# Antibody Fv variants against a Bacteroidales DUF3791 domain-containing protein

Target, the DUF3791 domain-containing protein or one domain of it: MNFEQLCFTTFCVGSLADALKMSAGKVYGMLRSSGILTEYLLPGYEVLHTFSKEYIVDDLISYMKEKGVLE

Starting Fv, numbered sequentially along each chain: VH: QVQLVQSGAEVKKPGASVKVSCKASGYTFLGFLINWVRQATGQGLEWMGWIRPLVGSTGYAQKFQGRVTMTRNTSISTAYMELSSLRSEDTAVYYCARLIKGLGQSYLDYWGQGTTVTVSS VL: QSVLTQPPSVSAAPGQKVTISCSGSSSNIGSYGVSWYQQLPGTAPKLLIYDNNKRPSGIPDRFSGSKSGTSATLGITGLQTGDEADYYCGTYDSSLRNGQVFGGGTKLTVL

Here is the predicted structure of the unmutated complex.
């Protein structure tokens, strides 16, 4: 994981925490346990970082529901 | 401009398979789910499933589970839907559409032109 | 069988107003934004309304949408003969993951 990927991950976790009214630690745990962090966010950085905050938050919430870590 | 261009009409016999393509342009293909929806003549819209192009994950309507396979080729921004064991009731126009999702919403903002599949003996 | 219920047809004269209803449940319309699609004869569906009442660019304001409880309504004012089409409501359903549910469609006739 390079510096840009780390910064993007931190941004996504914080943005999701705000949107979901959850702690950053809980959000990070959900992204890691679902595989979204390691199989989507990190390898998809070059594409995903180009989207707006609103878009990436909505996309991640959709994916978390798909994975069953959100209802 | 966002555009979804589908492959041409197909005529198939019962028991065969069909594979419809959907080429995307004008947006970042990897960033949006592609849904497949079909419509038999004079009937309503029937959701078949989706593919998430970045990772290739899919979700299928229960009715099509086991007969449908959705794939993509990311290098040419193209999604595919393959339906096997065709029956006469599979005669329909098949559409691809781009899904927009958000908190509390989900809708199809751009649609392909449709691909007519006719299943006849 | 459609998950969402729409009347099979509606009609009105040019210049008049028509409404098209869409009935669902708490697992879909009651919880998620409603979209409406227009399908002109021989063409693909086109997004007309999203998130209950929002219009994409290029859709005139005589098309409107609303939602109350588990029901949604498409309104069309100033009817034109070019509005003759099939109209579908759609939404997410919590029993499906990323799935779409549609109404059975409403045929609008302008006479």
């Amino acid at each position: 994981m390079n510096f840009e990927q780390l910064c993007f991950t931190t941004f996504c976790v914080g943005s999701l925490a705000d949107a979901l009214k959850m702690s950053a630690g809980k959000v990070y745990g959900m992204l890691r346990s679902s595989g979204i962090l390691t199989e989507y966010l990190l390898p998809g950085y070059e594409v995903l970082h180009t989207f707006s905050k609103e878009y990436i938050v909505d996309d991640l919430i959709s994916y978390m529901k798909e994975k069953g870590v959100l209802e | 401009q966002v555009q979804l261009v589908q492959s041409g009409a197909e005529v198939k016999k019962p028991g065969a398979s069909v594979k419809v393509s959907c080429k995307a342009s004008g947006y970042t293909f990897l960033g949006f789910l592609i849904n497949w929806v079909r419509q038999a003549t004079g009937q309503g819209l029937e959701w078949m499933g989706w593919i998430r192009p970045l990772v290739g994950s899919t979700g299928y309507a229960q009715k099509f589970q086991g007969r449908v396979t959705m794939t993509r080729n990311t290098s040419i921004s193209t999604a595919y839907m393959e339906l096997s064991s065709l029956r006469s009731e599979d005669t329909a126009v098949y559409y691809c559409a781009r899904l927009i999702k958000g908190l509390g919403q989900s809708y199809l903002d751009y649609w392909g032109q449709g691909t007519t599949v006719t299943v006849s003996s | 069988q459609s998950v969402l219920t729409q009347p099979p047809s509606v009609s009105a004269a040019p210049g008049q107003k028509v409404t098209i209803s869409c009935s669902g449940s708490s697992s879909n319309i009651g919880s998620y934004g409603v979209s409406w699609y227009q399908q002109l004869p021989g063409t693909a569906p086109k997004l007309l309304i999203y998130d209950n009442n929002k219009r994409p660019s290029g859709i005139p304001d005589r098309f409107s949408g609303s939602k109350s409880g588990t029901s949604a309504t498409l309104g069309i004012t100033g009817l034109q003969t070019g509005d003759e089409a099939d109209y579908y409501c759609g939404t997410y359903d919590s029993s499906l993951r990323n799935g779409q549910v549609f109404g059975g469609g409403t045929k609008l006739t302008v006479l």

All structures and binding changes here are computed predictions, not laboratory measurements.

## Heavy Leu30Thr + Leu54Ile

The predicted outcome of heavy Leu30Thr + Leu54Ile is a loss of binding, so the starting design remains the baseline. Heavy Leu30 rests against target Val47, and heavy Leu54 against target Tyr40 and Leu48. Beta-branched replacements may fit this hydrophobic patch poorly, but the variant cannot be placed reliably.

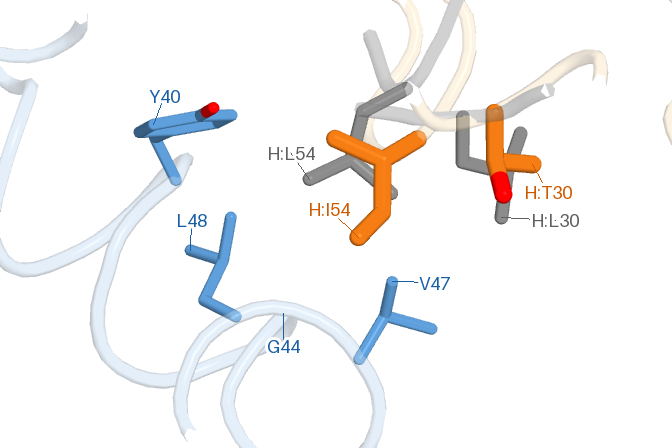
Heavy Leu30Thr + Leu54Ile near target Tyr40, Val47 and Leu48, with old side chains gray, new ones orange and target residues blue. Only one of the repeated predictions is pictured each time, with dashes for its possible hydrogen bonds; the discussion ignores those that don't recur across predictions.

## Heavy Gly102Arg + light Arg97Phe

With heavy Gly102Arg + light Arg97Phe, the Fv is predicted to associate about as readily as the baseline, which stays. Heavy Gly102 only grazes target Asp58, while light Arg97 hydrogen-bonds to the backbone of target Lys65. Where their replacements sit is uncertain.

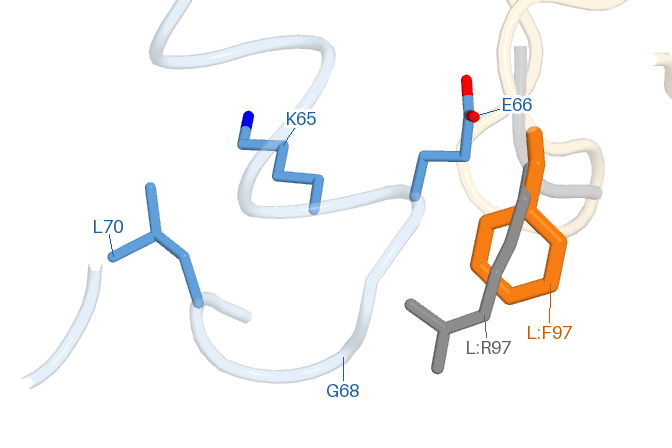
Light Arg97Phe near target Lys65 and Glu66.

## Heavy Leu30Trp + Leu103Tyr

Set against the baseline, heavy Leu30Trp + Leu103Tyr is a weaker predicted binder and is dropped. Heavy Leu30 meets target Val47, and the heavy Leu103 backbone hydrogen-bonds to target Asp58. Large rings might crowd either contact, though no dependable model confirms this.

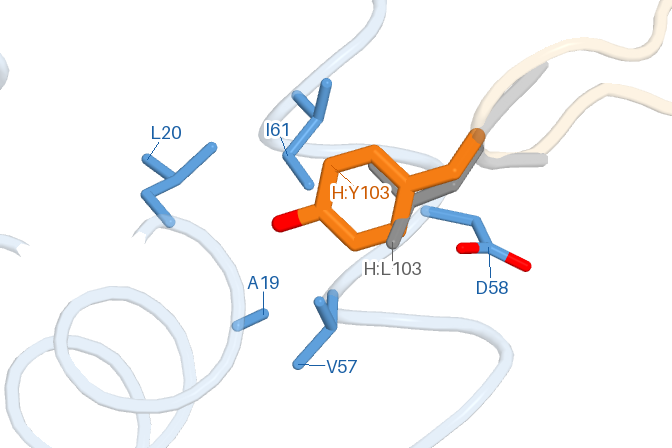
Heavy Leu103Tyr, overlaid on the earlier pose, near target Val57, Asp58 and Ile61.

## Heavy Gly31Trp + Leu103Lys + light Ser94Ala

Judged against the baseline, these replacements confer diminished predicted binding and are dropped. Heavy Gly31 and Leu103 use their backbones to hydrogen-bond to target Tyr55 and Asp58, respectively, while light Ser94 has no consistent partner. The variant's placement is unresolved, leaving the cause open.

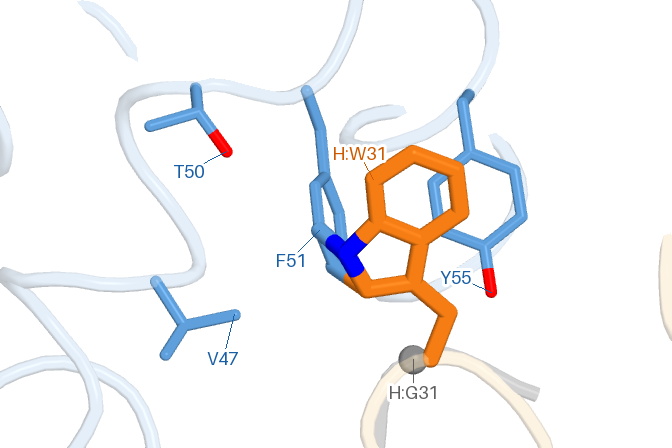
Heavy Gly31Trp near target Val47, Phe51 and Tyr55.

## Heavy Leu54Phe + Gly102Thr + light Arg97Val

The outcome of this round is a large predicted gain in binding, and it becomes the baseline. Heavy Phe54 keeps leucine's contact with target Tyr40 and trades Leu48 for Pro43 and Gly44. A flat ring plausibly suits the helix surface that glycine leaves exposed. Light Val97 lies against target Glu66 in place of arginine's bond to Lys65, and heavy Thr102 still only skims target Asp58. No single replacement can be credited.

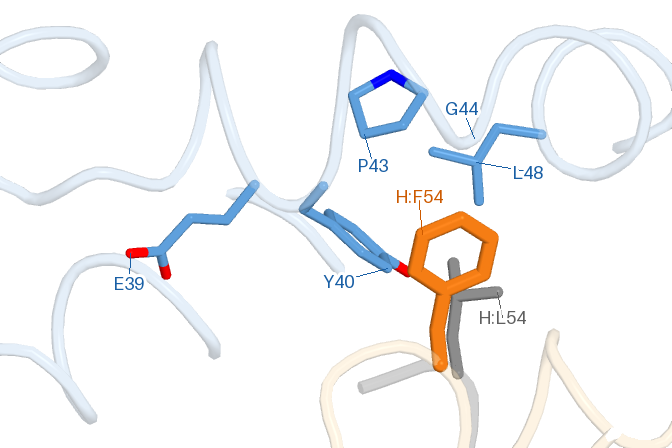
Heavy Leu54Phe near target Tyr40, Pro43 and Gly44.

## Heavy Phe54Met + Val55Leu

The heavy Phe54Met + Val55Leu variant is expected to associate far less readily than the baseline and is discarded. Both original residues lean on target Tyr40. Losing the ring or enlarging its neighbour may spoil that fit, but the new contacts cannot be established.

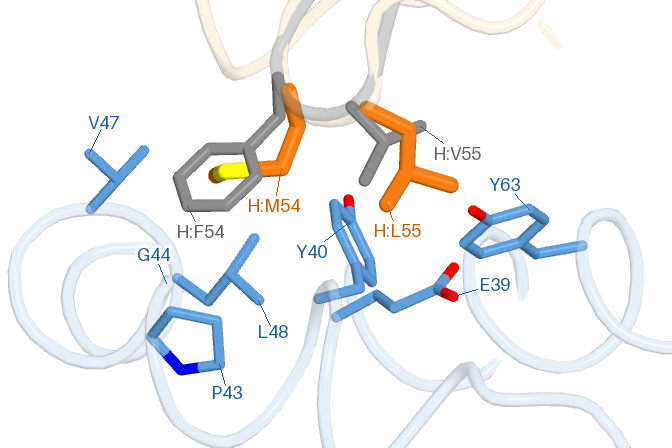
Heavy Phe54Met + Val55Leu, overlaid on the earlier pose, near target Tyr40, Pro43 and Gly44.

## Heavy Ile100Gln + Thr102Tyr

Heavy Ile100Gln + Thr102Tyr is a stronger predicted binder than the baseline and replaces it. Heavy Gln100 brushes target Tyr55, where isoleucine made no lasting contact, and heavy Tyr102 remains marginal at target Asp58. Between them, heavy Lys101 newly settles against target Tyr55, Asp58 and Asp59, so the benefit may come from loop positioning. Light Asn98 loses its hydrogen bond to target Glu66.

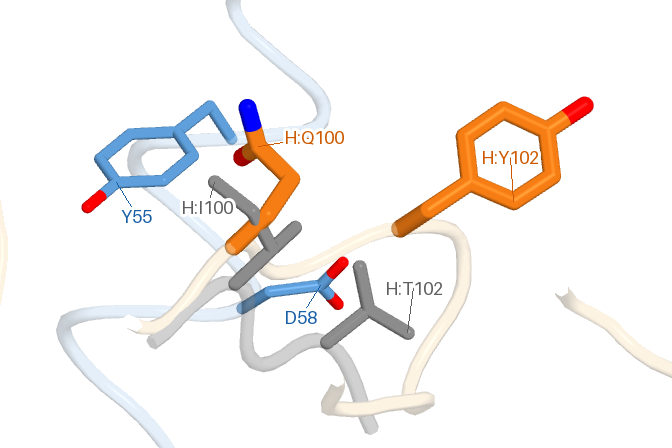
Heavy Ile100Gln + Thr102Tyr near target Tyr55 and Asp58, with the old binder overlaid on the new pose.

## Heavy Phe32Val + Ser57Arg

Relative to the baseline, heavy Phe32Val + Ser57Arg confers weaker predicted binding and is not kept. Heavy Val32 retains target Phe51 but no longer reaches Tyr55. Heavy Arg57 turns serine's hydrogen bond with target Glu66 into a salt bridge, yet brings positive charge near target Lys67. Lost aromatic packing or repulsion could outweigh the bridge.

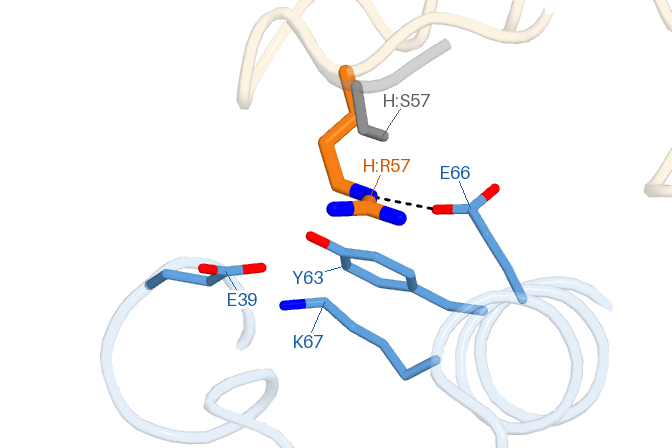
Heavy Ser57Arg near target Tyr63, Glu66 and Lys67.

## Heavy Gly31Tyr + Ser57Tyr

The computed outcome of heavy Gly31Tyr + Ser57Tyr is a large loss of binding, so the baseline stands. Heavy Tyr31 keeps the backbone bond to target Tyr55 and adds Gly44, Val47, Leu48 and Phe51. Heavy Tyr57 lies on target Glu66 and Lys67 without serine's hydrogen bond. Meanwhile heavy Leu30 loses target Val47, and heavy Arg52 and Val55 lose their links to target Tyr40, suggesting that the added bulk displaces more useful contacts.

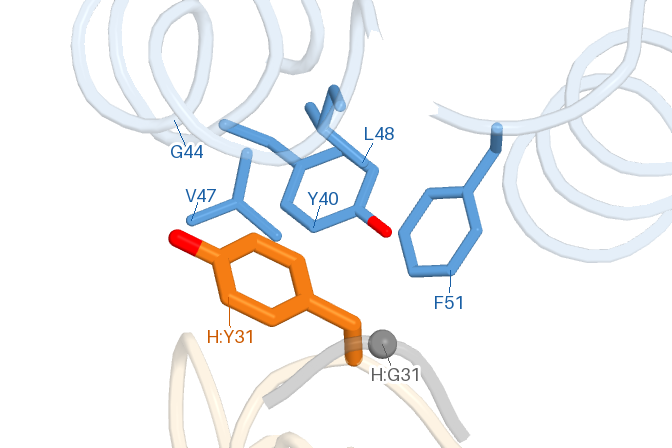
Heavy Gly31Tyr near target Gly44, Val47, Leu48 and Phe51.

## Heavy Arg52Val + Lys101His + Leu103Arg

This variant is modelled as associating far less readily than the baseline and is discarded. Heavy Val52 forfeits arginine's salt bridges to target Asp59 and Glu66. The Fv also docks differently, with heavy His101 at target Phe3, Glu4 and Cys7, and heavy Arg103 at target Thr50 and Phe51. Removing two positive charges from the acidic site may unseat it.

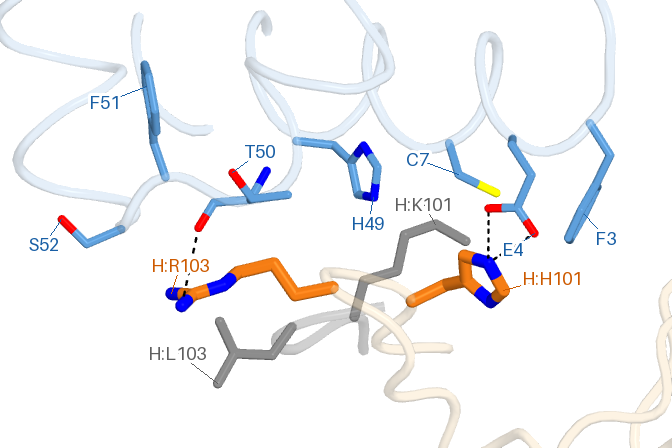
Heavy Lys101His + Leu103Arg near target Glu4, Thr50 and Phe51, with the old binder overlaid on the new pose.

## Heavy Lys101Arg + light Tyr92Arg

Set against the baseline, heavy Lys101Arg + light Tyr92Arg is a stronger predicted binder and is carried forward. Heavy Arg101 preserves lysine's contacts with target Tyr55, Asp58, Asp59 and Ser62 and adds a salt bridge to Asp59. Its broad guanidinium group may suit this acidic surface. Light Asn98 regains target Glu66, although light Arg92 puts a like charge beside target Lys65, which tyrosine only grazed. The two replacements' contributions cannot be separated.

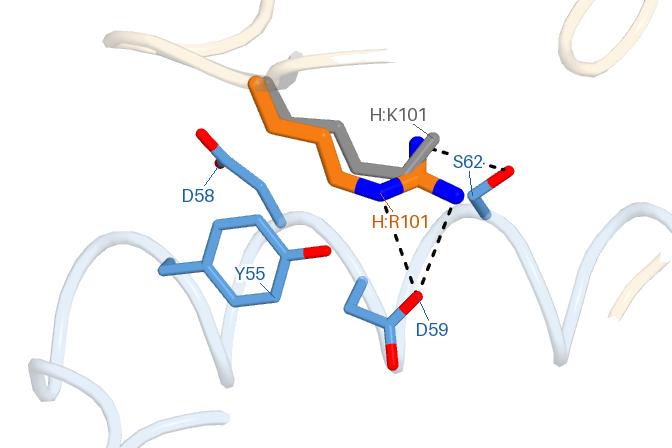
Heavy Lys101Arg near target Tyr55, Asp58, Asp59 and Ser62.

## Heavy Arg101Lys + Gly104Ala

Judged against the baseline, heavy Arg101Lys + Gly104Ala sharply diminishes predicted binding and is dropped. Heavy Lys101 bridges to target Asp58 instead of Asp59, and the backbone at heavy 103 and 104 loses both hydrogen bonds to target Asp58. Glycine may allow a loop shape that alanine resists.

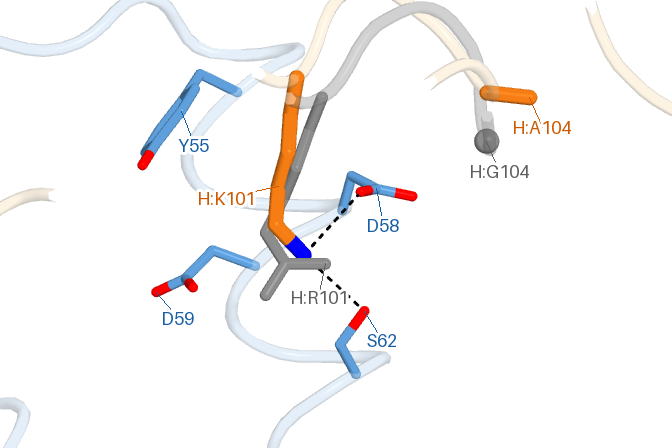
Heavy Arg101Lys + Gly104Ala near target Asp58 and Asp59.

## Heavy Arg52Gly + Ser57Arg

The predicted result of heavy Arg52Gly + Ser57Arg is a large loss of binding, leaving the baseline unchanged. Heavy Arg57 takes over the salt bridges to target Asp59 and Glu66, but not the hydrogen bond to Tyr40. Both backbone bonds to target Asp58 also vanish. Supplying the same charge from another position appears insufficient.

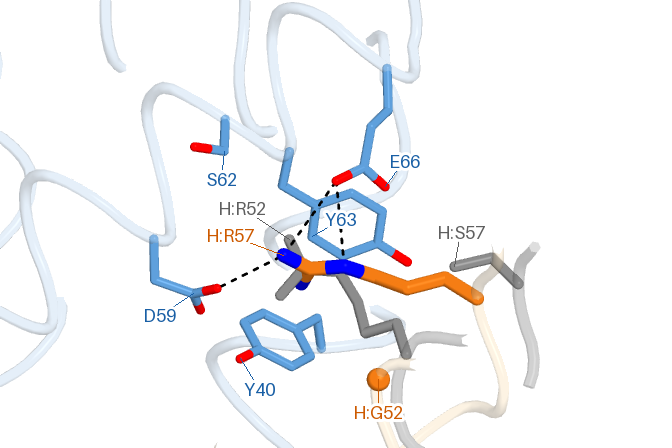
Heavy Arg52Gly + Ser57Arg near target Tyr40, Asp59 and Glu66.

## Heavy Phe32Arg + Arg101Lys + Tyr102Thr

This combination is expected to associate less readily than the baseline and is not kept. Heavy Arg32 still meets target Phe51 and Tyr55, heavy Thr102 stays peripheral, and heavy Lys101 bridges to both target Asp58 and Asp59. The backbone bonds to target Asp58 disappear again, and extra salt bridges apparently do not compensate.

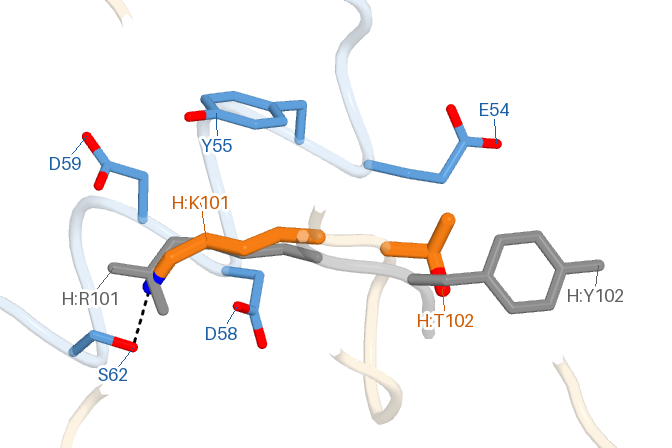
Heavy Arg101Lys + Tyr102Thr near target Glu54, Asp58 and Asp59.

## Heavy Arg101Ala + Tyr102Glu

Heavy Arg101Ala + Tyr102Glu is a far weaker predicted binder than the baseline and is discarded. Heavy Ala101 loses the salt bridge to target Asp59 and the hydrogen bond to Ser62. Heavy Glu102 lies against target Glu54, probably an unfavorable pairing of acids, and the backbone bonds to target Asp58 are lost.

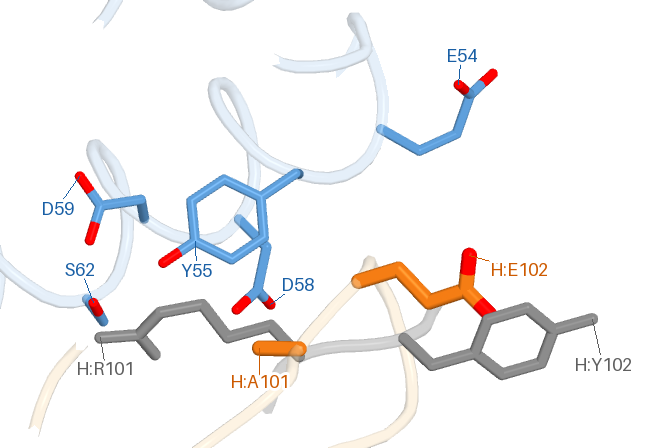
Heavy Arg101Ala + Tyr102Glu near target Glu54, Asp59 and Ser62.

## Heavy Gly31Ala + Leu33Thr + Phe54Leu

Compared with the baseline, which stays, these replacements confer much weaker predicted binding. Heavy Ala31 keeps its backbone bond and adds target Phe51, while heavy Thr33 gives up faint contacts with target Asp59 and Glu66. Heavy Leu54 returns to target Tyr40 and Leu48, leaving Pro43 and Gly44. This fits a preference for the ring without isolating it.

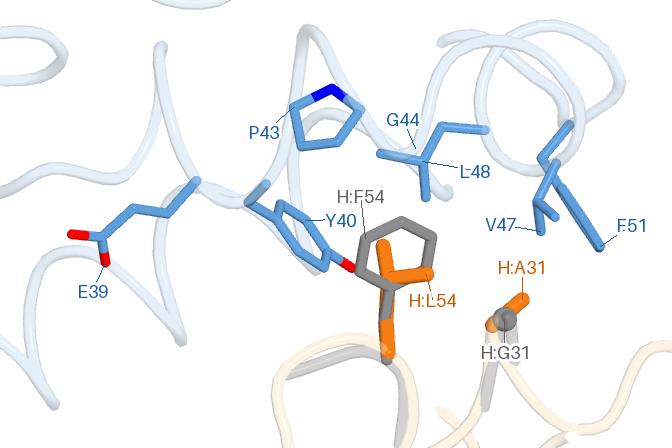
Heavy Gly31Ala + Phe54Leu near target Tyr40, Pro43, Leu48 and Phe51.

## Heavy Phe32Gln + Arg101Lys

The outcome of heavy Phe32Gln + Arg101Lys is a predicted loss of binding, and the baseline holds. Heavy Lys101 reproduces arginine's contacts, whereas heavy Gln32 keeps target Phe51 but loses Tyr55. Reduced aromatic packing is a plausible cause, though lysine may contribute.

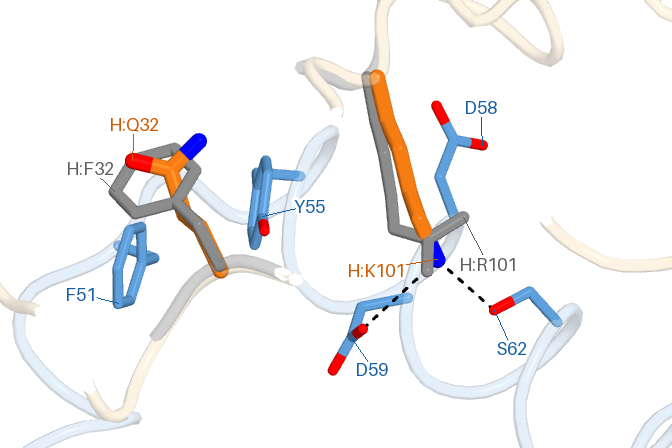
Heavy Phe32Gln + Arg101Lys near target Phe51, Tyr55 and Asp59.

## Heavy Leu54Phe + Ile100Gln + Lys101Arg + Gly102Tyr + light Tyr92Arg + Arg97Val

The best design overall carries these replacements. Its interface is modelled with confidence, and it is predicted to bind far better than the start.

Final Fv: VH: QVQLVQSGAEVKKPGASVKVSCKASGYTFLGFLINWVRQATGQGLEWMGWIRPFVGSTGYAQKFQGRVTMTRNTSISTAYMELSSLRSEDTAVYYCARLQRYLGQSYLDYWGQGTTVTVSS VL: QSVLTQPPSVSAAPGQKVTISCSGSSSNIGSYGVSWYQQLPGTAPKLLIYDNNKRPSGIPDRFSGSKSGTSATLGITGLQTGDEADYYCGTRDSSLVNGQVFGGGTKLTVL

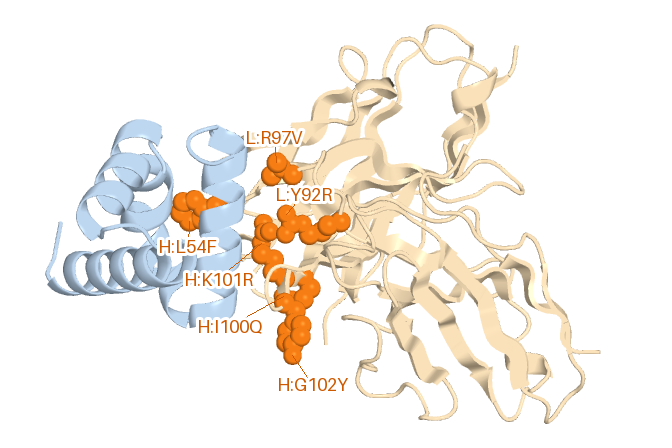
The final complex, with the target pale blue, the binder pale orange and side chains that differ from the start as orange spheres.

At the target's acidic helix, the predictions favor arginine at heavy 52, bridging target Asp59 and Glu66, and at heavy 101, reaching target Asp59 and Ser62. They also favor heavy Leu103 and Gly104 offering their backbones to target Asp58, with light Val97 and Asn98 beside target Glu66. The hydrophobic surface appears to prefer rings: heavy Phe54 on target Tyr40, Pro43 and Gly44, and heavy Phe32 on target Phe51 and Tyr55.

Because every round combines replacements, these preferences are inferences. On that basis, the predictions favor avoiding side chains in place of heavy Gly31 and Gly104, bulk at heavy 57, an acid at heavy 102, and new salt bridges that come at the expense of backbone hydrogen bonds.